# Mutating an antibody against GlpE

The target was the thiosulfate sulfurtransferase GlpE from Proteus mirabilis.

Target sequence: MDSFQFLSVEQAYQFWVSQSAILVDVRDPQSYRLGHATGAFHLTNDTLNQFLQDADFDVPVMVMCYHGHSSQGAAQYLVNMGFETVYSINGGFEAWLREFPQAITSLQ

Starting antibody Fv, with its heavy chain (HC) and light chain (LC) each numbered sequentially: VH: QVQLVQSGAEVKKPGASVKVSCKASGYNFLESNMHWVRQAPGQGLEWMGRIIVFAGKTKYAPRLQDRVTMTRDTSTSTVYMELSSLRSEDTAVYYCARLRLNSNSKDYWGQGTTVTVSS VL: DVVMTQSPLSLPVTLGQPASISCKSSQSLLRPDGYTYLNWFQQRPGQSPRRLIYEASNRASGVPDRFSGSGSGTDFTLKISRVEAEDVGVYYCMQSLQYPLTFGQGTRLEIK

A model of the two together, with the target as the first chain:
Amino acid sequence: MDSFQFLSVEQAYQFWVSQSAILVDVRDPQSYRLGHATGAFHLTNDTLNQFLQDADFDVPVMVMCYHGHSSQGAAQYLVNMGFETVYSINGGFEAWLREFPQAITSLQ
Amino acid sequence: QVQLVQSGAEVKKPGASVKVSCKASGYNFLESNMHWVRQAPGQGLEWMGRIIVFAGKTKYAPRLQDRVTMTRDTSTSTVYMELSSLRSEDTAVYYCARLRLNSNSKDYWGQGTTVTVSS
Amino acid sequence: DVVMTQSPLSLPVTLGQPASISCKSSQSLLRPDGYTYLNWFQQRPGQSPRRLIYEASNRASGVPDRFSGSGSGTDFTLKISRVEAEDVGVYYCMQSLQYPLTFGQGTRLEIK
Repeated sequence: MDSFQFLSVEQAYQFWVSQSAILVDVRDPQSYRLGHATGAFHLTNDTLNQFLQDADFDVPVMVMCYHGHSSQGAAQYLVNMGFETVYSINGGFEAWLREFPQAITSLQ
Repeated sequence: QVQLVQSGAEVKKPGASVKVSCKASGYNFLESNMHWVRQAPGQGLEWMGRIIVFAGKTKYAPRLQDRVTMTRDTSTSTVYMELSSLRSEDTAVYYCARLRLNSNSKDYWGQGTTVTVSS
Repeated sequence: DVVMTQSPLSLPVTLGQPASISCKSSQSLLRPDGYTYLNWFQQRPGQSPRRLIYEASNRASGVPDRFSGSGSGTDFTLKISRVEAEDVGVYYCMQSLQYPLTFGQGTRLEIK
């Protein structure tokens, strides 16, 4: 019984452009700081409770990791917490960087 | 095995309130959302609302929003639906259901609770 | 609200013959994710509803292969290739694209 769905990185980009889904990044802090999809919420053990309290559970959530594999576990977790629509992004940040480098933010 | 066991039939007068319970067992109660659907005699299905069990957050059908309240008690694994200001057209069977709306998931339905509103 | 319109509302069928039920939505049920948010439910007499089809064409677990769903956009069809006695009941389409969730009026299937 599994409840999350998959998106290609191109489909994720369409949601991102239209601002019709929340993008969360589950990578480690150093990777996130070095570069992340612009506007992605950094979802960590430290930010999880605040995310759950602030979220509109009806808004789709897209989960990004490095390569699209570990995001599936996080996606299933969010589904179990009650989010109506949760996606795992195939190819992860690696694919996003390759296809949409203009949509990346780097932090110091 | 998953079970949703609802409270028994109710007979009410117009203007009263009814509170129907739905006790869940056989799964992690906090990991699913609960929907309520009703069906008037000889009529179709009407979605009433749902509660996100983990967060306690609700969404209701606009037609019922001013009269329906859904809550849960995590200590007893029970969801409640309360409908106030009852009218004769609220006579129906009320179902709780554990559903996912956008993927292949196994559904579970309660047995239904008959609520009769009559003078 | 998304309006779901079923036809026919009453469907008498001879055992072993096919049955077909139409459902039309007032707006497209396709999301940019490529999924279509249309479901079919069966309710046998005296029982709770049971999901038959999700995502317009996928059979739910345990549903016999004589049931199939098709359609896209706003027009959907549930087919039963050979009606059996246990298929008696009311069939509902339901959209799950947006709240409030809405059902069609129901199609009562009966054996002639």

All structures and outcomes here were computed predictions, untested by experiment.

1. The first mutant combined HC asparagine 102 to methionine with LC tyrosine 35 to threonine and was predicted to bind worse than the start. The asparagine had hydrogen-bonded to the target's Gln5, Thr85 and Glu84 backbone, whereas methionine only rested against Gln5, Thr85 and Tyr87. The shorter threonine also lost tyrosine's contact with Gln5. Either loss could have mattered, and the start remained the working design.

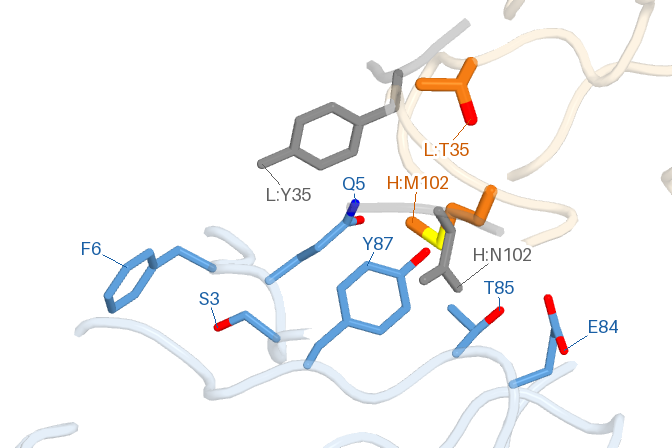
HC asparagine 102 to methionine and LC tyrosine 35 to threonine, with old side chains gray, new ones orange, and target residues including Gln5 and Thr85 blue. In every panel, a dashed line is a polar contact in that particular model; the description keeps to bonds found in a majority of the models.

2. Changing HC arginine 50 to leucine and HC isoleucine 52 to asparagine left predicted binding about the same. Leucine gave up arginine's salt bridges to the target's Asp58 and Glu84. Asparagine stayed against Phe57 and added a hydrogen bond to the Met81 backbone, while HC His35 bonded to Glu84, perhaps compensating. Neither mutation was kept.

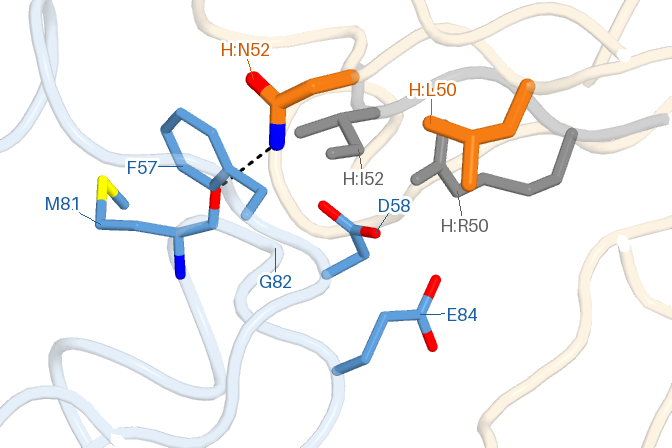
HC arginine 50 to leucine and isoleucine 52 to asparagine, beside target Phe57, Asp58 and Glu84.

3. HC phenylalanine 54 to alanine, with HC serine 105 to asparagine, was computed to be neutral and was set aside. Alanine still touched the target's Met81 but no longer reached Leu52, and asparagine lost serine's contact with Met1. The large aromatic ring therefore seemed dispensable.

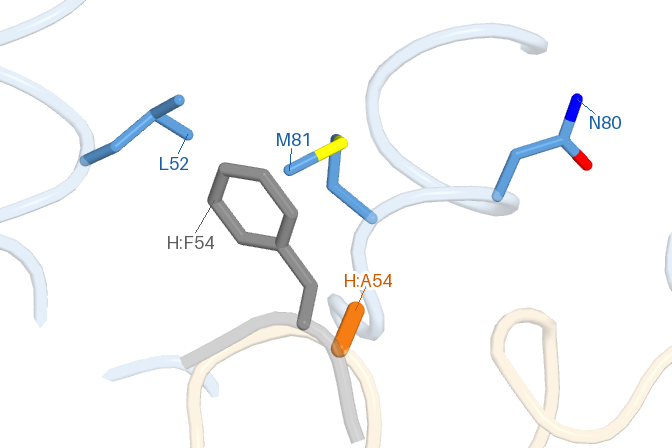
HC phenylalanine 54 to alanine, near target Leu52 and Met81.

4. Mutating HC isoleucine 52 to histidine and HC phenylalanine 54 to leucine brought a predicted loss. Histidine hydrogen-bonded to the target backbone at Met81 and Gly82, while leucine retained Met81 but not Leu52. Nearby, HC Asn33 lost its bond to Gly82 and HC Lys57 came off Phe57, so histidine may have made its bonds at its neighbors' expense.

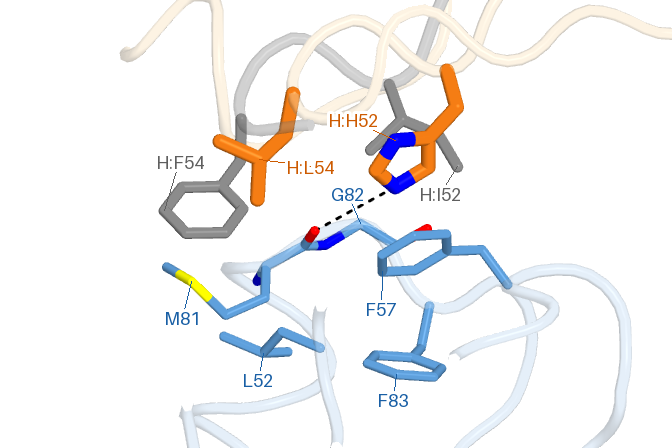
HC isoleucine 52 to histidine and phenylalanine 54 to leucine, with target Phe57, Met81 and Gly82.

5. With HC phenylalanine 54 to methionine and HC arginine 98 to phenylalanine, the antibody was predicted to bind far worse. HC Phe54 had lain against the target's Leu52 and Met81, while the arginine had no stable target contact. The mutant could not be placed reliably, so contacts could not explain the drop.

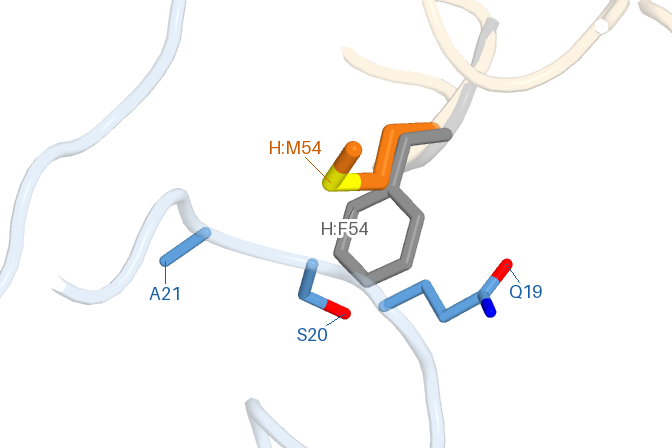
HC phenylalanine 54 to methionine near target Gln19 and Ser20, with the old binder overlaid on the new pose.

6. HC phenylalanine 54 to lysine and LC tyrosine 99 to phenylalanine produced a predicted gain, and this mutant became the working design. Lysine, whose charged tip sits on a long hydrocarbon stem, kept contact with the target's Met81 but not Leu52. Lacking tyrosine's hydroxyl, LC Phe99 let go of Glu84 and stayed against Asp58. HC Lys57 gained a bond to the Leu52 backbone and HC Leu101 settled against Glu84. These adjustments may have helped, though neither mutation could be credited alone.

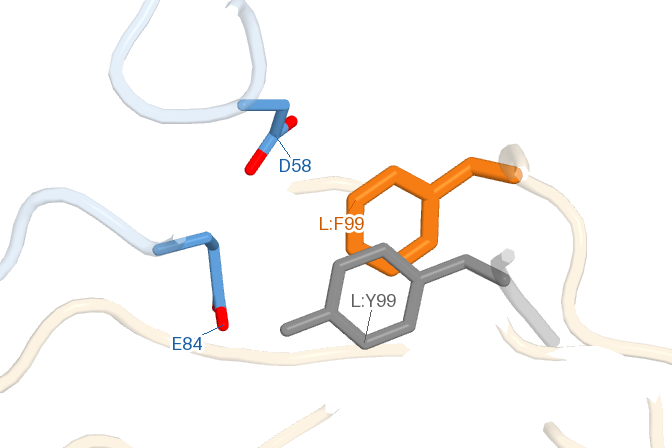
LC tyrosine 99 to phenylalanine, beside target Asp58 and Glu84.

7. Pairing HC glutamate 31 to lysine with HC asparagine 102 to arginine was computed to be strongly unfavorable. In the working design, the glutamate touched the target's Asn80 and the asparagine hydrogen-bonded to Gln5. Both mutations made the loops more positive, but the resulting pose was too uncertain to show whether that was the cause.

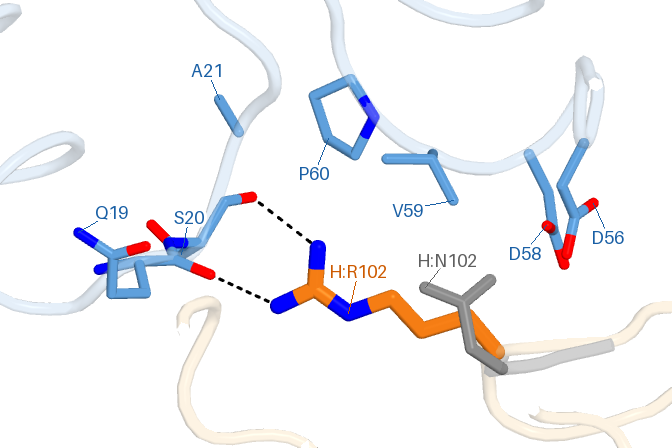
HC asparagine 102 to arginine near target Asp56 and Asp58, with the old binder overlaid on the new pose.

8. HC leucine 101 to serine plus HC asparagine 102 to serine made little predicted difference, and the working design stood. The small serines gave up contacts with the target's Glu84 and Gln5, respectively. HC Arg100 exchanged its bond to the Glu84 backbone for a salt bridge with the side chain, suggesting that this loop could rearrange to compensate.

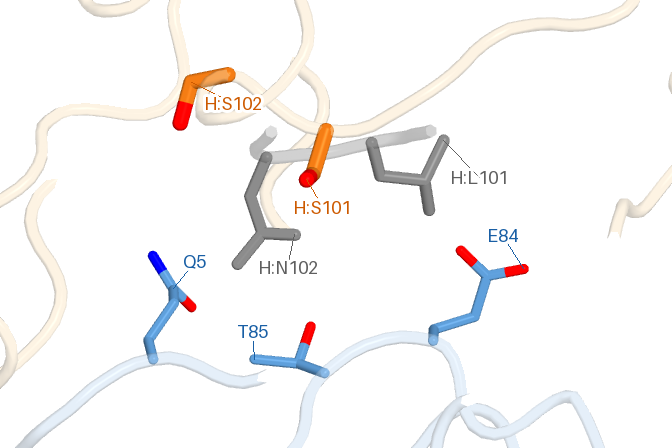
HC leucine 101 and asparagine 102 each to serine, near target Gln5, Glu84 and Thr85.

9. HC glutamate 31 to glutamine and HC histidine 35 to tyrosine led to a large predicted loss. The glutamate had touched the target's Asn80, and the histidine had no lasting target contact. A bulkier tyrosine might have disturbed the antibody's own packing, but the modelled complex was too unreliable to settle this.

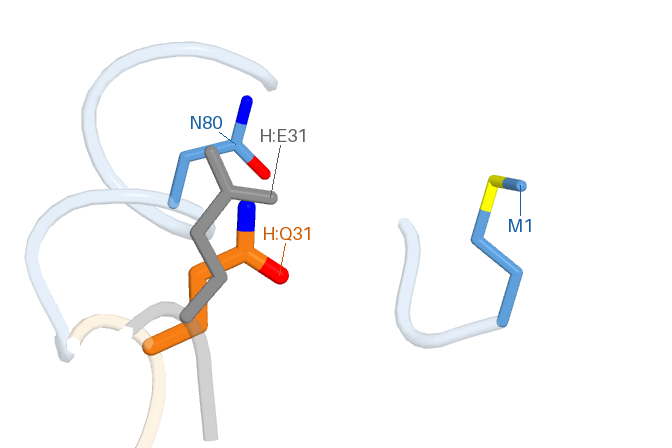
HC glutamate 31 to glutamine, with target Met1 and Asn80.

10. The mutant carrying HC glutamate 31 to phenylalanine and HC arginine 100 to glycine was predicted to bind much worse. The arginine had formed a salt bridge with the target's Asp2 and a hydrogen bond to the Glu84 backbone. Glycine removed that side chain and may have loosened the loop, though no trustworthy pose emerged, and the phenylalanine could also have been responsible.

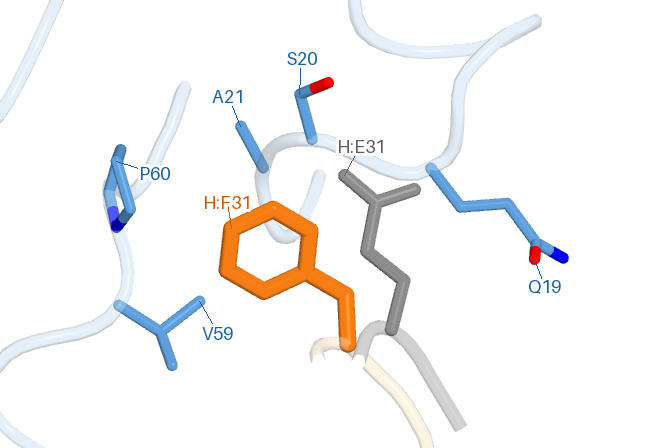
HC glutamate 31 to phenylalanine near target Ser20 and Pro60, with the old binder overlaid on the new pose.

11. Together, HC arginine 50 to lysine and LC proline 32 to tryptophan were computed to be unfavorable. Lysine preserved the salt bridge to the target's Asp58 and added another to Glu84. Tryptophan, despite its size, touched only Phe15, where proline had met both Gln14 and Phe15. Compact, rigid proline may have suited this helix better, although HC Arg98 also lost a salt bridge to Asp2.

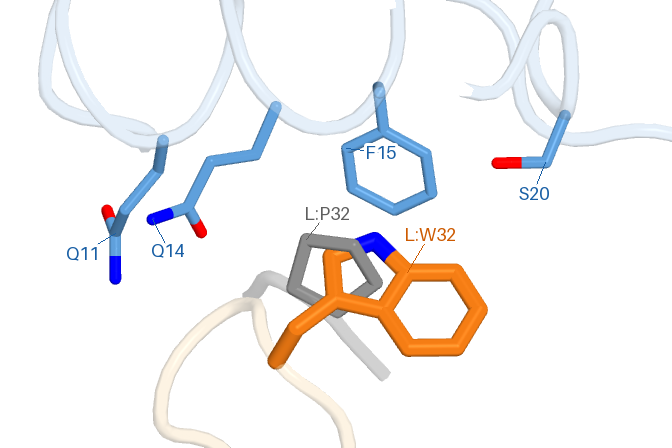
LC proline 32 to tryptophan, beside target Gln14 and Phe15.

12. HC alanine 55 to valine, alongside HC leucine 101 to serine, gave a slight predicted gain, and both were carried forward. Valine sat against the target's Phe57 as alanine had, plausibly offering the ring more nonpolar surface. Serine dropped leucine's contact with Glu84, which LC Phe99 now touched instead. The individual contributions could not be separated.

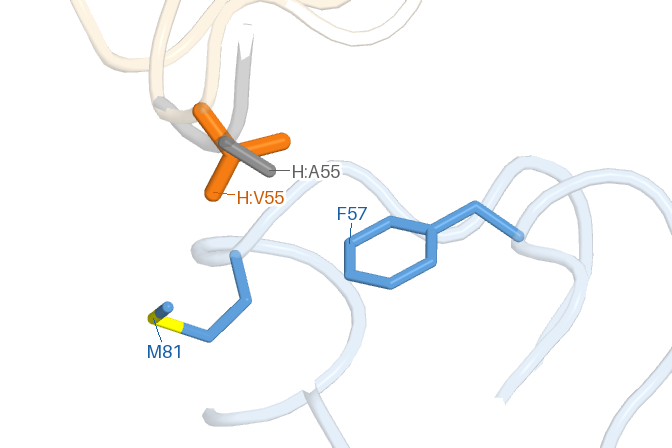
HC alanine 55 to valine, near target Phe57 and Met81.

13. After HC isoleucine 52 to alanine and HC asparagine 102 to serine, the antibody was predicted to bind better and became the working design. Alanine kept the target's Phe57 but withdrew from Gly82, against which HC Asn33 now packed, perhaps using the freed space. Serine, like the asparagine before it, only grazed Gln5. Salt bridges formed from HC Lys59 to Asp56 and from HC Arg98 to Asp2, while HC Arg50 lost its bridge to Glu84.

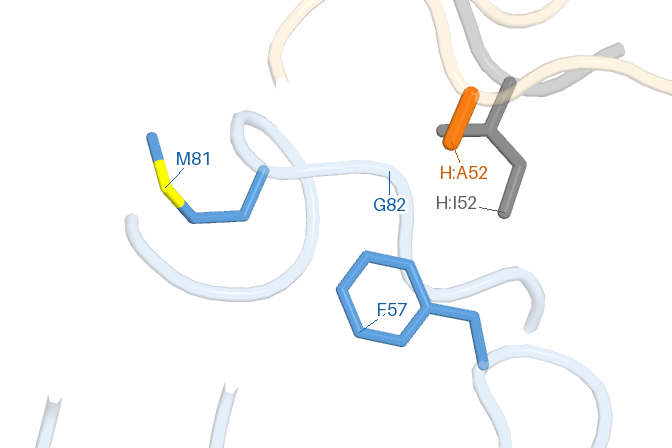
HC isoleucine 52 to alanine, with target Phe57, Met81 and Gly82.

14. HC threonine 58 to lysine and LC tyrosine 35 to lysine were computed to be favorable and joined the working design. The tyrosine had only brushed the target's Gln5, whereas flexible LC Lys35 hydrogen-bonded to it. HC position 58 made no consistent target contact before or after. The new bond was the more visible explanation, but added positive charge facing an acidic surface might also have helped.

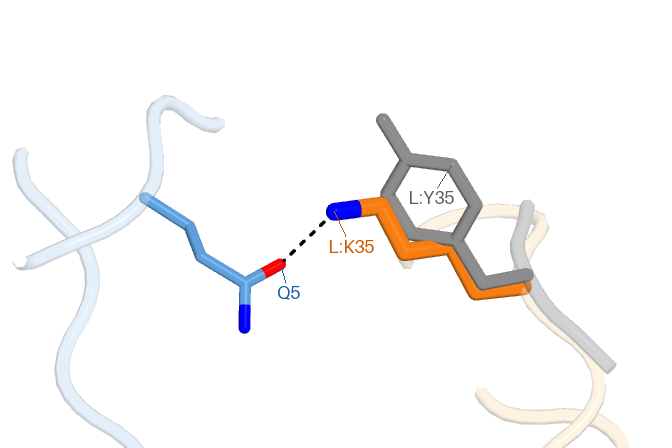
LC tyrosine 35 to lysine, beside target Gln5.

15. Changing HC serine 101 to glycine and HC serine 102 to histidine yielded neither a predicted gain nor a loss. By now HC Ser101 was hydrogen-bonding to the target's Glu84, and glycine lost that hold. Histidine packed against and bonded to Gln5, which serine had hardly reached. The effects may have cancelled, and the pair was not kept.

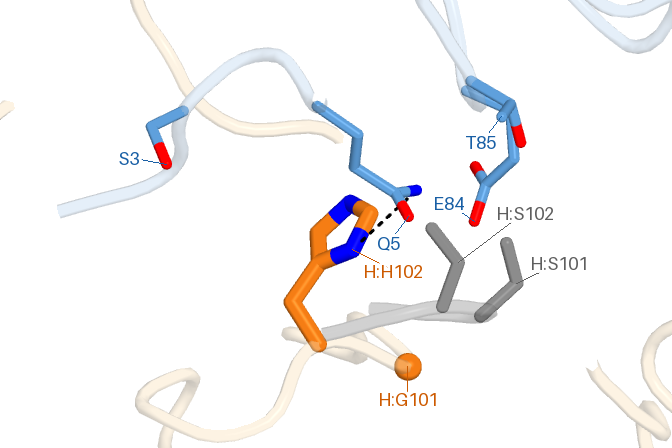
HC serine 101 to glycine and serine 102 to histidine, near target Gln5 and Glu84.

16. A mutant with HC arginine 50 to serine and LC proline 32 to isoleucine was predicted to bind worse. Serine could not replace the salt bridge to the target's Asp58, and the bonds from HC Lys59 to Asp56 and HC Ser101 to Glu84 also disappeared. Isoleucine reached Gln11 as well as Gln14 and Phe15, but that wider contact apparently did not compensate.

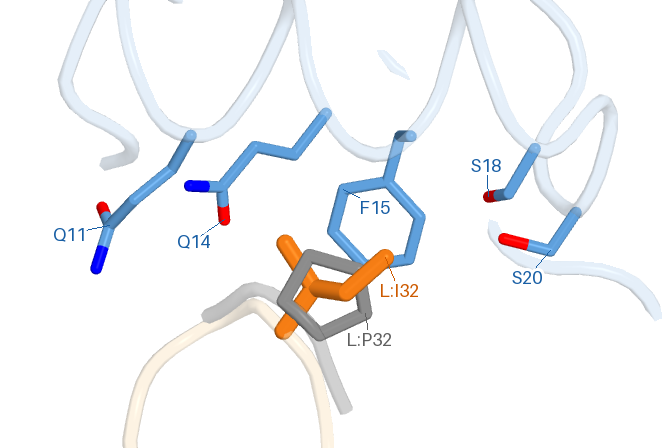
LC proline 32 to isoleucine, with target Gln11, Gln14 and Phe15.

17. HC serine 32 to alanine and HC arginine 100 to leucine left predicted binding essentially level and were not adopted. Leucine still lay against the target's Asp2 but lost arginine's salt bridge there and its bond to the Ser3 backbone. The new alanine, HC Tyr27 and HC Glu31 gathered against Met1, so added packing may have offset the polar losses.

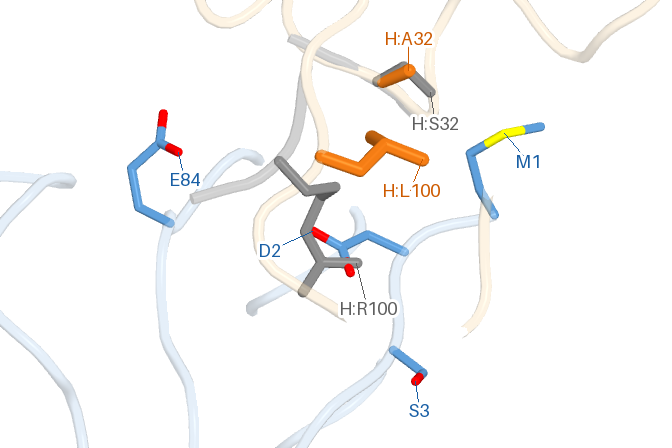
HC serine 32 to alanine and arginine 100 to leucine, near target Met1, Asp2 and Ser3.

18. For HC lysine 54 to arginine with LC lysine 35 to asparagine, the result was a slight predicted loss. Arginine stayed on the target's Met81 and added a hydrogen bond to the Asn80 backbone, while asparagine maintained the bond to Gln5. Apart from HC Ser101 no longer packing against Glu84, the contacts offered little explanation.

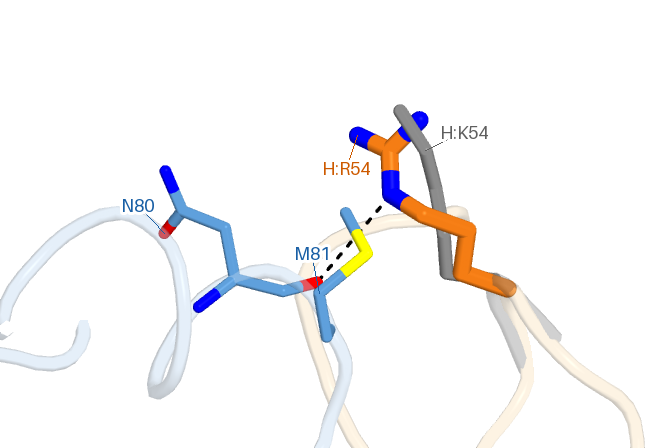
HC lysine 54 to arginine, beside target Asn80 and Met81.

19. HC glutamate 31 to lysine and HC serine 102 to arginine were computed to be about neutral and were not retained. Lysine kept the contact with the target's Asn80. Arginine gained a salt bridge to Glu84 and a hydrogen bond to Thr85, but bridges from HC Arg50 to Asp58 and HC Arg98 to Asp2 vanished. The same residues had brought a large predicted loss in mutant 7, so their effect seemed to depend on the surrounding sequence.

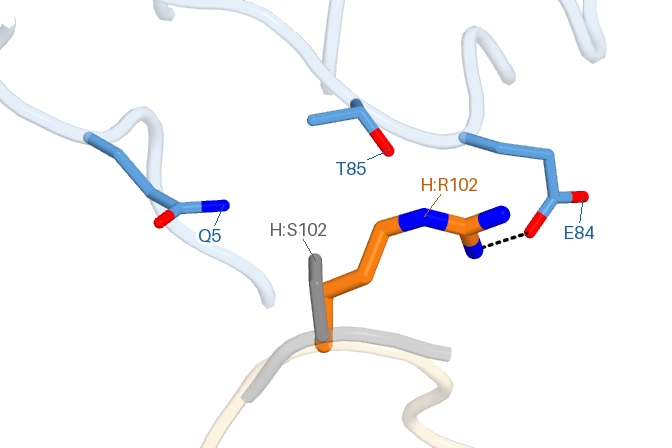
HC serine 102 to arginine, near target Gln5, Glu84 and Thr85.

The best design was mutant 14, which was predicted to bind far better than the start, with a confidently modelled interface. It had acquired HC Ala52, Lys54, Val55, Lys58, Ser101 and Ser102, plus LC Lys35 and Phe99.

Final sequence: VH: QVQLVQSGAEVKKPGASVKVSCKASGYNFLESNMHWVRQAPGQGLEWMGRIAVKVGKKKYAPRLQDRVTMTRDTSTSTVYMELSSLRSEDTAVYYCARLRSSSNSKDYWGQGTTVTVSS VL: DVVMTQSPLSLPVTLGQPASISCKSSQSLLRPDGKTYLNWFQQRPGQSPRRLIYEASNRASGVPDRFSGSGSGTDFTLKISRVEAEDVGVYYCMQSLQFPLTFGQGTRLEIK

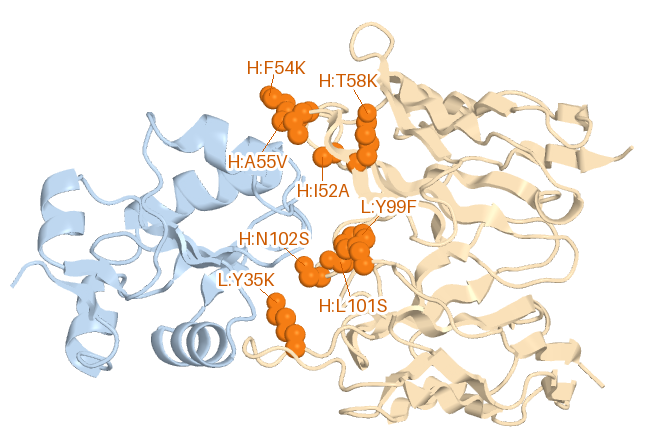
The final complex, with the target pale blue, the binder pale orange and side chains that differ from the start as orange spheres.

Overall, the predictions favored positive side chains facing GlpE's acidic loops: HC Arg50 and Lys59 at the Asp56 and Asp58 patch, and HC Arg98 and Arg100 at Asp2, although some individual bridges could be traded away. Around the target's Phe57 they favored small nonpolar residues, HC Ala52 and Val55, with HC Lys57 bonding to the nearby backbone and HC Lys54 lying against Met81. Polar partners served elsewhere, with HC Asn33 at the target's Gly82, HC Ser101 at Glu84, LC Lys35 at Gln5, LC Arg31 at Thr85 and LC Asp33 at Tyr87. LC Pro32 covered the target's Gln14 and Phe15, and LC Phe99 covered Asp58 and Glu84.

Because mutations came in pairs, the warnings were tentative. The predictions disfavored replacing LC Pro32 and HC Arg50 together, and pairs that put aromatic residues at HC 35 or 98, glycine at HC 100, histidine at HC 52 or a short polar residue at LC 35. They favored side chains that fitted with their neighbors, since an extra hydrogen bond or salt bridge often brought no predicted gain when others were lost.